Target, a DUF190 domain-containing protein from Archaea: MNKIRTGALISFKVAGKNNHTKINRFCRDFYGYNDKSNKGKYIYKRDGFLNRYPHIKVQRGLIIIRIEDAEEIITLLEKYDAEIFMREIILLHADTEALNRSLNEKHTKKHMLNELE

Starting design, a 93-residue minibinder: SNDEEYDRELDRGWAEWYRVKREGGPEAVLRYFERRTREAERAFEEAEREAEESEDPEEARKVVKRNYLRKAAYELMLEFAQEDAQEWRRRQQ

Predicted structure:
Amino acid sequence: MNKIRTGALISFKVAGKNNHTKINRFCRDFYGYNDKSNKGKYIYKRDGFLNRYPHIKVQRGLIIIRIEDAEEIITLLEKYDAEIFMREIILLHADTEALNRSLNEKHTKKHMLNELE
Amino acid sequence: SNDEEYDRELDRGWAEWYRVKREGGPEAVLRYFERRTREAERAFEEAEREAEESEDPEEARKVVKRNYLRKAAYELMLEFAQEDAQEWRRRQQ
């Protein structure tokens, strides 16, 4: 499987102390609202932009992704005027496994959707 | 739309946030949203169980959807509350 040795650590914050509409819209668009307990069975779940990419969510506003995905993620974050901090990092073994697991889930989901067409 | 309903749930969450924070500060907000999230989780699970036995599948799906979006909104508000409480604790020490 793919050997992912380096990644992008991205820390970000959308300013909106007095603008909860902006914060709500960002969270909906970026993270979505997925039912973790049903493993995505309900059609009213909403995947966020981040779900298109293999990633590790360390916490809200702090993610690890592949280097090749960083430009697209940063471009979206800039669209919401986020404060962004990014560093290229060397991944620990556990991080590489988590990213590979996330990558395989994307490929499996894509294959299933193509079969249903 | 689902997005509009989700946004309305979040707006309600923010109103609850400011009310509770004004009266009890960041740790009270954290405890509040911990409780409300657990309540929302149980309500969603109950709605799912009731939907499995429902004779009106369309109405059952609407109820499940409403509870799903409410649970999702409380989960997000809880994440905000955890971050706020952690920041407050660091400043106290």
């Amino acid at each position: 499987m793919n050997k992912i040795r380096t990644g992008a650590l991205i820390s970000f914050k959308v300013a909106g102390k007095n603008n909860h509409t902006k914060i709500n819209r960002f969270c909906r668009d970026f993270y979505g609202y997925n039912d973790k307990s049903n493993k995505g069975k309900y059609i009213y779940k909403r995947d966020g932009f981040l779900n298109r990419y293999p990633h590790i969510k360390v916490q809200r506003g702090l993610i690890i992704i592949r280097i090749e995905d960083a430009e697209e993620i940063i471009t979206l974050l800039e669209k919401y005027d986020a404060e962004i901090f990014m560093r290229e990092i060397i991944l620990l073994h556990a991080d590489t496994e988590a990213l590979n697991r996330s990558l395989n889930e994307k490929h499996t989901k894509k294959h299933m959707l193509n079969e249903l067409e | 739309s689902n997005d509009e309903e989700y946004d309305r749930e979040l707006d309600r969450g923010w109103a609850e946030w400011y009310r509770v924070k004004r009266e009890g500060g960041p740790e009270a907000v954290l405890r509040y949203f911990e409780r409300r999230t657990r309540e929302a989780e149980r309500a969603f699970e109950e709605a799912e169980r009731e939907a499995e036995e429902s004779e009106d599948p369309e109405e059952a799906r609407k109820v499940v959807k409403r509870n799903y979006l409410r649970k999702a909104a409380y989960e997000l508000m809880l994440e905000f509350a955890q971050e706020d409480a952690q920041e407050w604790r660091r400043r106290q020490q």

The site comprised a helical face of the target running from H20 to R28, a stretch from Y33 to R46 rich in aromatic and basic residues, and the area around K57 and R60. Binder helix 1 lay along the helical face, helix 2 reached target Y42, and helix 3 extended from target Y44 past Y33 and C27 to R60. All structures and binding outcomes described here were computed, and none was measured. Each candidate carried one or more binder replacements and was compared with the parent, the best design up to that point.

## Candidate 1: D3T/L10I

D3T/L10I caused a large decrease in predicted affinity. In the parent, binder D3 formed salt bridges with target R28 and R46 and hydrogen-bonded to Y33, while binder L10 rested on target N24. The candidate could not be placed reliably. Threonine removed a charge, and both new residues were β-branched, which helices tend to disfavor, but their effects could not be separated.

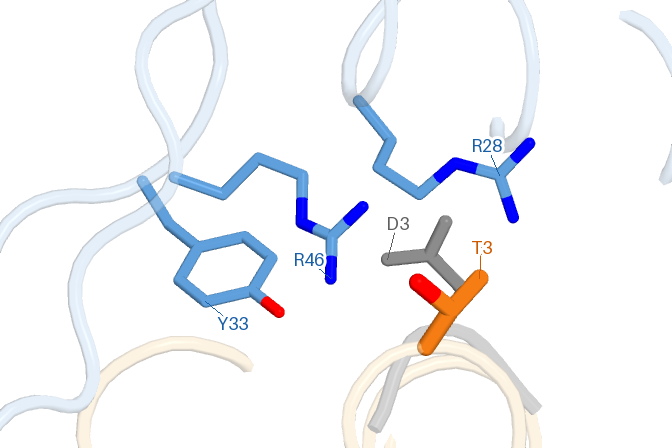
D3T near target R28, Y33 and R46, with the old side chain in gray, the new one in orange and target residues in blue. Dashes in these pictures mark polar contacts in a single prediction; the discussion ignores those that don't recur across predictions.

## Candidate 2: E83S

Predicted affinity was essentially unchanged by E83S. In helix 3, the glutamate had lain against target R60, which the shorter serine only grazed. That contact apparently contributed little, and the parent was retained.

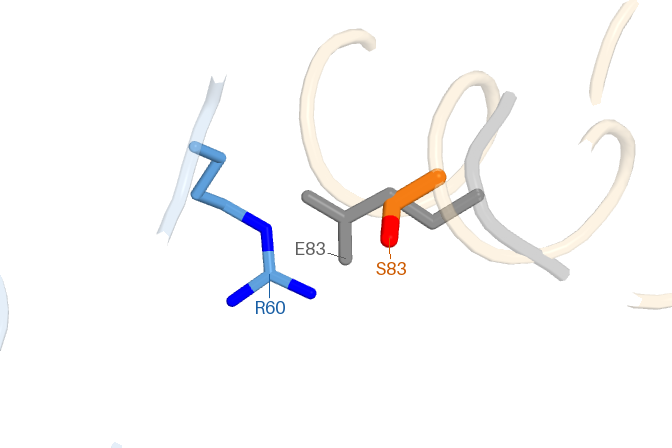
E83S beside target R60.

## Candidate 3: D3E

The predicted effect of D3E was negative. No dependable binding arrangement emerged to replace the aspartate's contacts with target R28, Y33 and R46. Glutamate kept the charge but added a methylene group, suggesting that this pocket required a carboxylate at the right distance from the backbone.

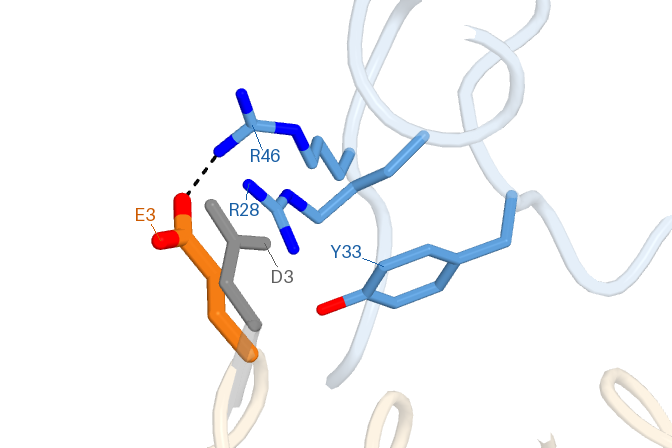
D3E with target R28, Y33 and R46.

## Candidate 4: L10R

With L10R, predicted affinity fell sharply. Leucine had packed against target N24, whereas the arginine candidate had no trustworthy placement. A long, positive side chain was probably hard to accommodate against a helix already bearing R25 and R28.

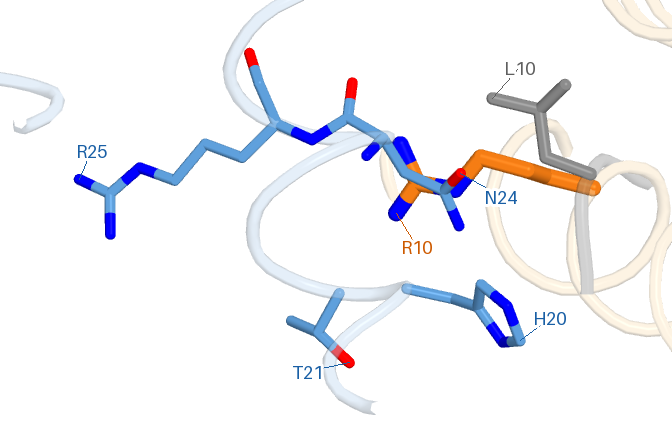
L10R, superimposed on the parent's pose, with target H20, T21, N24 and R25.

## Candidate 5: Y6W

Y6W had a neutral predicted effect and was not kept. In helix 1, tryptophan packed against target R28 and Y33 just as tyrosine had, so the larger ring found no new partner. Elsewhere, binder E48 lost contact with target Y42, and binder E79 lost its salt bridge to target K57, without evident net cost.

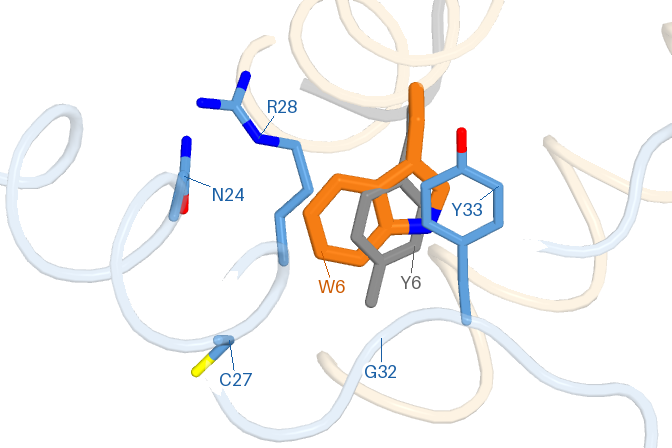
Y6W among target N24, C27, R28 and Y33.

## Candidate 6: Y6F/E48K

The pair Y6F/E48K left predicted affinity about level, and the parent stood. Phenylalanine preserved the packing on target R28 and Y33, consistent with the ring mattering more than the hydroxyl. In helix 2, lysine still lay against target Y42 but hydrogen-bonded to N38, whereas glutamate had bonded to Y42. Binder R61 also gained a backbone hydrogen bond with target Y44.

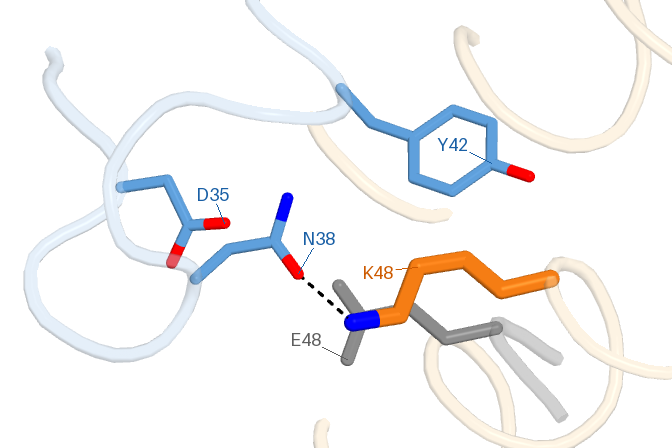
E48K with target D35, N38 and Y42.

## Candidate 7: R61M

No appreciable change in predicted affinity followed R61M, which was set aside. The helix 3 arginine had lacked a stable partner, while methionine packed on target Y44 and made a backbone hydrogen bond with it. Binder E52 also gained a salt bridge to target K41. However, binder D3 and Y68 lost backbone hydrogen bonds with target Y33, possibly cancelling the gains.

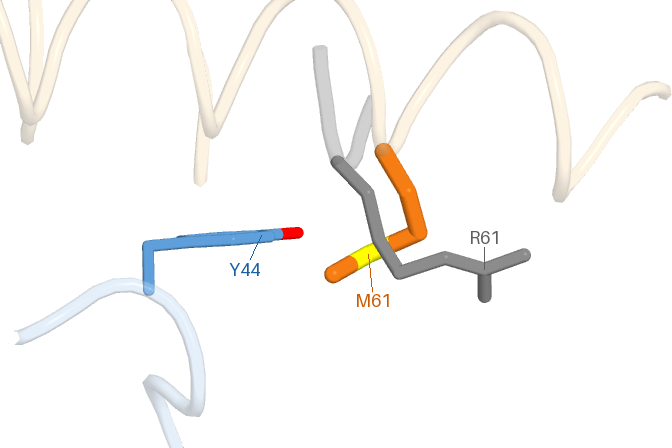
R61M beside target Y44.

## Candidate 8: L10A

L10A increased predicted affinity and became the parent. Alanine still touched target N24, and nearby binder D7 now packed against target R28. The small, helix-favoring residue may have let the two helices sit more snugly together, a reading that also fit the poor result with arginine.

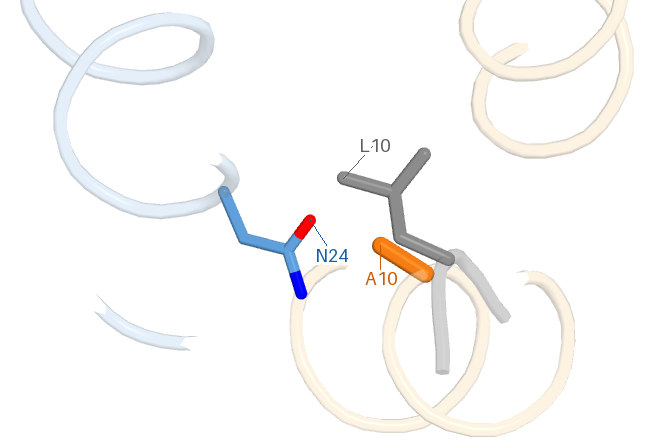
L10A facing target N24.

## Candidate 9: E48I

The predicted effect of E48I was negligible, so glutamate stayed. Isoleucine made no lasting contact with the target, and neighboring binder F44 no longer packed on target Y42. In this pose, the interface seemed to depend little on position 48.

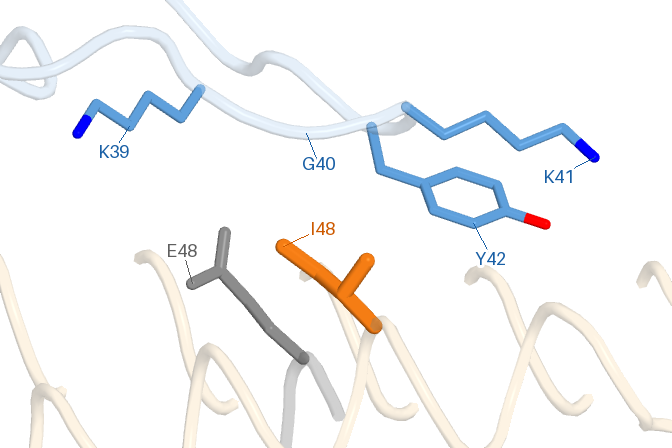
E48I near target K39, G40, K41 and Y42.

## Candidate 10: E87M

E87M neither raised nor lowered predicted affinity appreciably and was not adopted. Near the end of helix 3, both side chains lacked a consistent target partner. New packing between binder A72 and target Y33 brought no clear benefit.

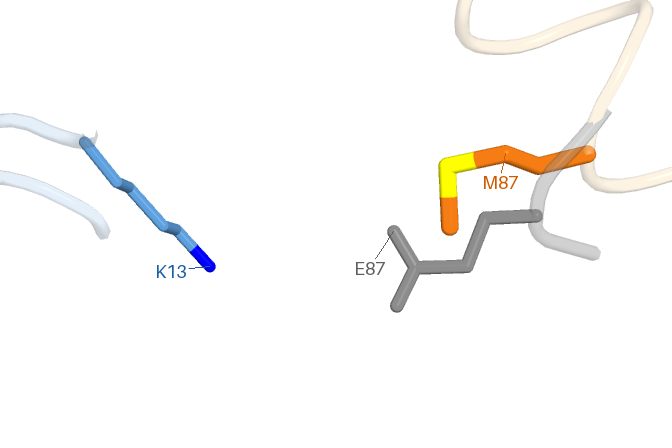
E87M with target K13.

## Candidate 11: K65Q/L76E

Predicted affinity decreased with K65Q/L76E. In helix 3, K65 had packed on target Y44 and L76 on target C27, but the glutamine only brushed Y42 and the glutamate scarcely reached C27. The binder shifted, and its D3 gave up contacts with target R28 and its hydrogen bond to Y33. New contacts from binder D3 and Y6 to target Y44, and from binder Y68 to target D35, did not compensate. A charge facing the largely nonpolar cysteine was a plausible cause, although neither replacement was tested alone.

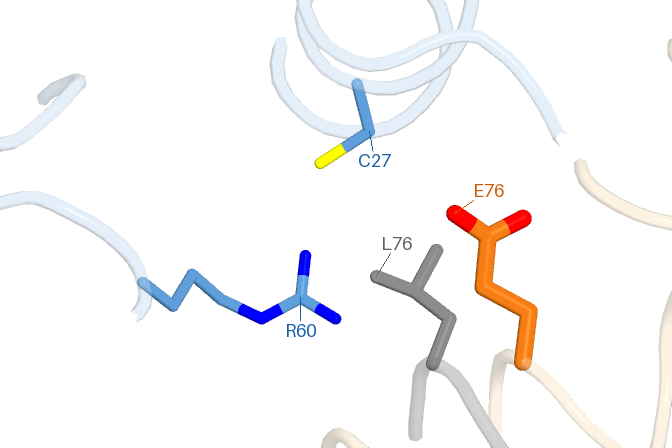
L76E with target C27 and R60.

## Candidate 12: D84E

D84E made no real difference to predicted affinity, and the parent was unchanged. Neither acid engaged the target persistently from this point on helix 3, so the added length apparently had nothing to act on.

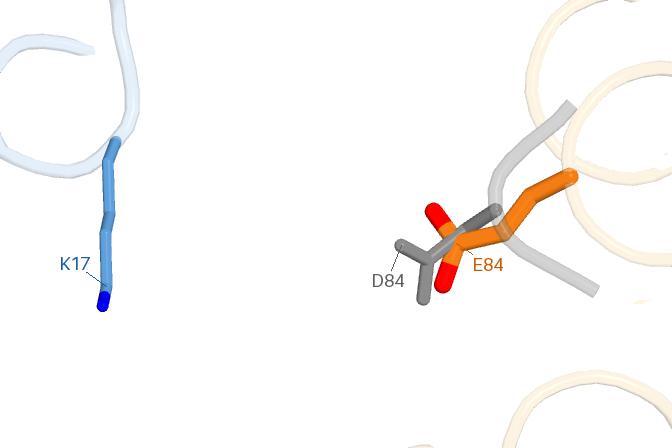
D84E with target K17.

## Candidate 13: D11V/K71L

The predicted effect of D11V/K71L was positive, and both replacements were carried forward. In helix 1, the D11 hydrogen bond to target N24 gave way to valine packing on T21. In helix 3, the K71 salt bridge to target D35 gave way to leucine packing on K36. The methyl group of threonine and the hydrocarbon stem of lysine both offer surface suited to nonpolar partners.

The pose also shifted. Binder Y6 and W14 gained packing on target N24, and binder Y68 bonded to the backbone of target N34. The contacts lost were the binder D3 hydrogen bond to target Y33, binder D7 packing on target R28 and binder F44 packing on target Y42. The improvement could not be assigned to either replacement individually.

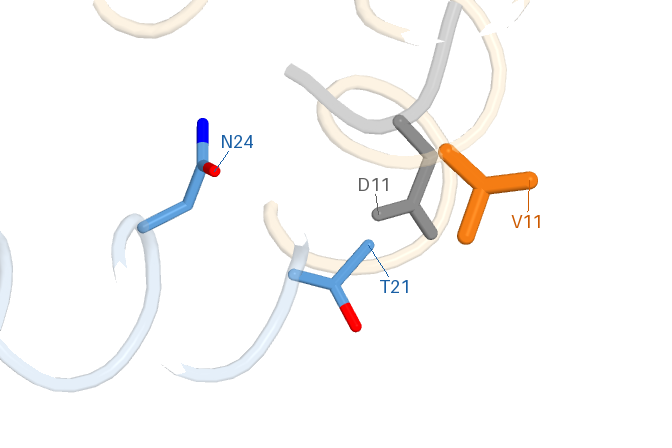
D11V with target T21 and N24.

## Candidate 14: D7E

D7E raised predicted affinity again and joined the parent. The helix 1 aspartate had packed on target R25 and formed salt bridges with R25 and R28, whereas glutamate paired with R25 alone. The longer side chain may have met that arginine with better geometry, but the contacts themselves did not explain the gain.

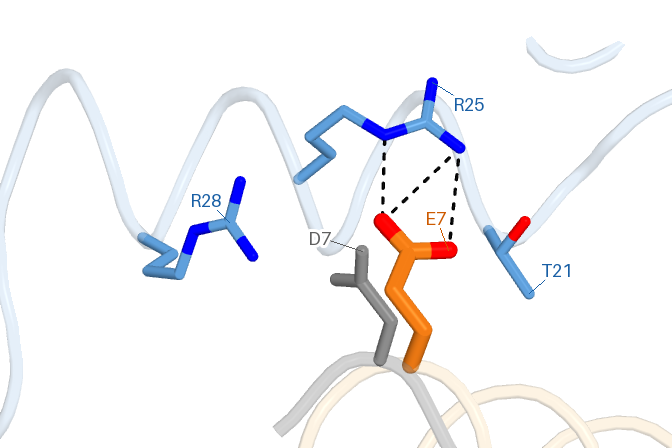
D7E with target T21, R25 and R28.

## Candidate 15: E48K

On this parent, E48K had a strongly negative predicted effect. Glutamate had been resting on target N38, while lysine made only glancing contact with N38 and K36. Binder K65 gained packing on target Y44, but binder F44 lost its packing there and binder Y68 lost its backbone hydrogen bond to the same residue. Binder Y6 also came away from target N24. Lysine had been tolerated in candidate 6, alongside Y6F, so the intervening shift may have exposed it to repulsion from target K36.

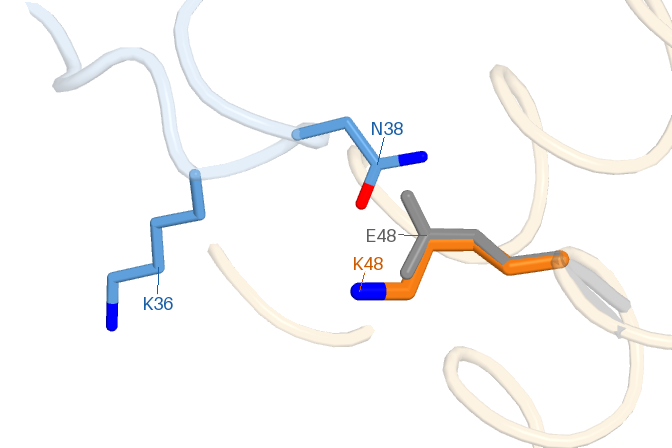
E48K near target K36 and N38, with the parent superimposed on the new pose.

## Candidate 16: E48D

An increase in predicted affinity came with E48D, which became the parent. Where glutamate had only packed on target N38, aspartate packed against and hydrogen-bonded to both N38 and Y44. In the shifted pose, the shorter side chain appeared to hold its carboxylate at a suitable distance from these polar groups.

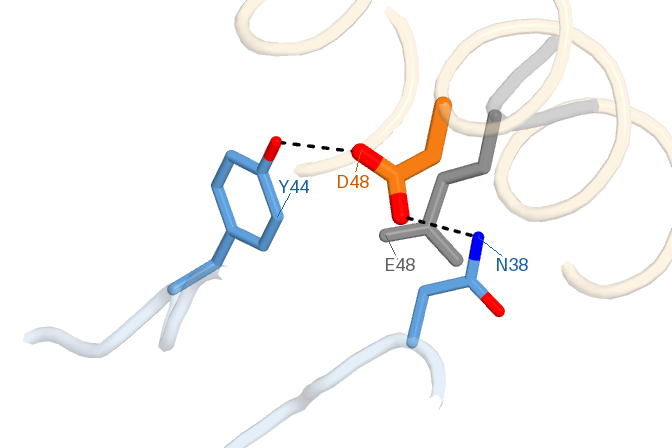
E48D with target N38 and Y44.

## Candidate 17: A10E/E41D

A10E/E41D lowered predicted affinity substantially and yielded no reliable complex. Binder A10 had packed on target N24, whereas binder E41, in helix 2, had only skimmed target K36. Crowding at position 10 was the likelier explanation given the earlier results there, although a contribution from E41D could not be excluded.

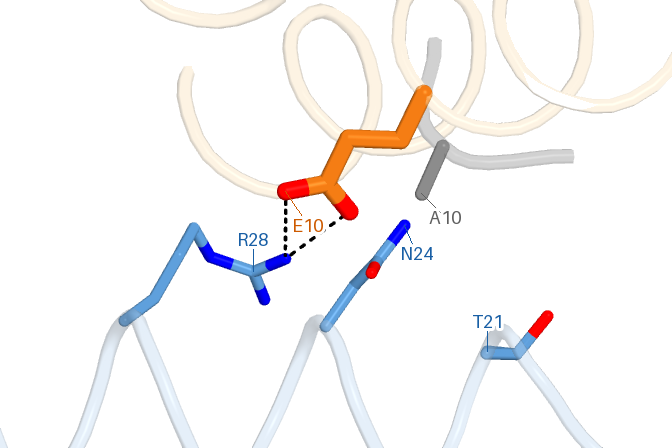
A10E with target T21, N24 and R28.

## Candidate 18: E7Q

Predicted affinity dropped steeply with E7Q. Glutamate had packed against target R25 and formed a salt bridge with it, and the glutamine candidate could not be positioned with confidence. Because the two side chains are similar in size, and aspartate had also supported a pose, the loss of negative charge was the probable cause.

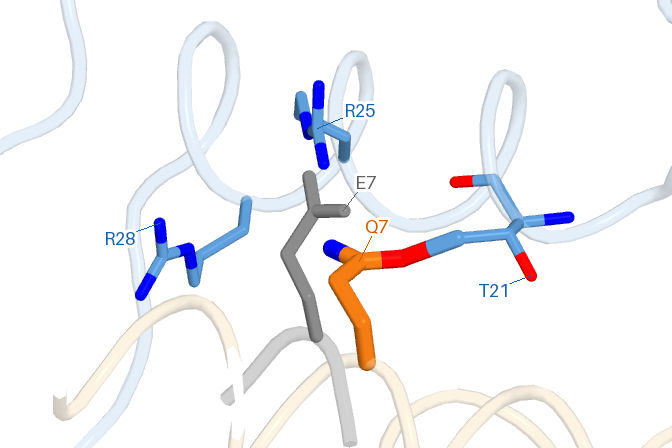
E7Q with target T21, R25 and R28.

## Candidate 19: F44Q

F44Q had a large negative predicted effect. The helix 2 phenylalanine had packed on target K36 and Y44, but glutamine held no stable contact. Binder D48 also lost its contacts with target N38 and its hydrogen bond to Y44, and new packing of binder K65 on target Y44 did not make up the loss. The ring probably both covered this patch and helped position the nearby aspartate.

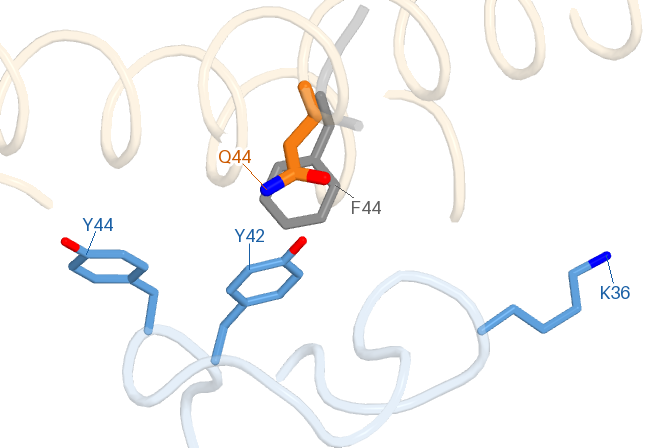
F44Q with target K36, Y42 and Y44.

## Final design and interface requirements

The best design was candidate 16, which carried D7E/L10A/D11V/E48D/K71L. Its interface was modelled with confidence, and its predicted affinity was far higher than that of the starting design.

Final sequence: SNDEEYEREAVRGWAEWYRVKREGGPEAVLRYFERRTREAERAFEEADREAEESEDPEEARKVVKRNYLRLAAYELMLEFAQEDAQEWRRRQQ

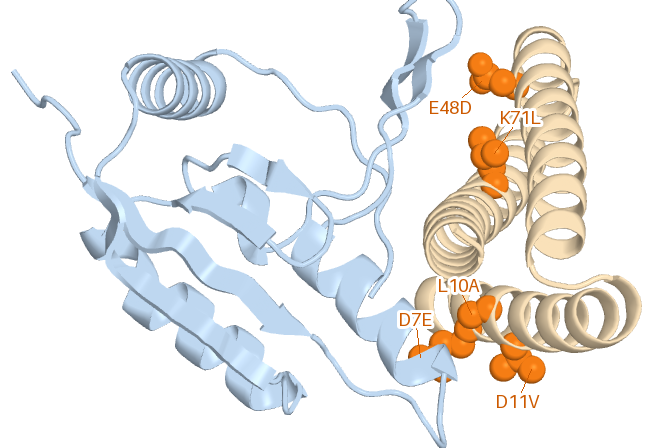
The final complex, with the target in pale blue, the binder in pale orange and side chains that differ from the start as orange spheres.

On binder helix 1, the predictions favored acids matched in length to the target's arginines: aspartate at position 3 for R28 and R46, and glutamate at position 7 for R25. They favored a small residue at position 10 against target N24, while all the aromatic rings tried at position 6 served about equally against target R28 and Y33. Binder W14 and Y18 contacted target H20 but were never varied.

On helices 2 and 3, the predictions favored phenylalanine at position 44 against target K36 and Y44, and aspartate at position 48 for hydrogen bonds to target N38 and Y44. Nonpolar V11 and L71 were favored as a pair, and leucine at position 76 appeared suited to target C27, though it was never tested in isolation. Binder Y68, which spanned target Y33 to K45, and binder E79 and F80, at target R60, were also part of the interface but went untested. The replacements tried at positions 61, 83, 84 and 87 mattered little.

The predictions argued against lengthening D3, neutralizing E7, placing long charged side chains at position 10, exchanging F44 for a polar residue and, in the final pose, putting a positive charge at position 48.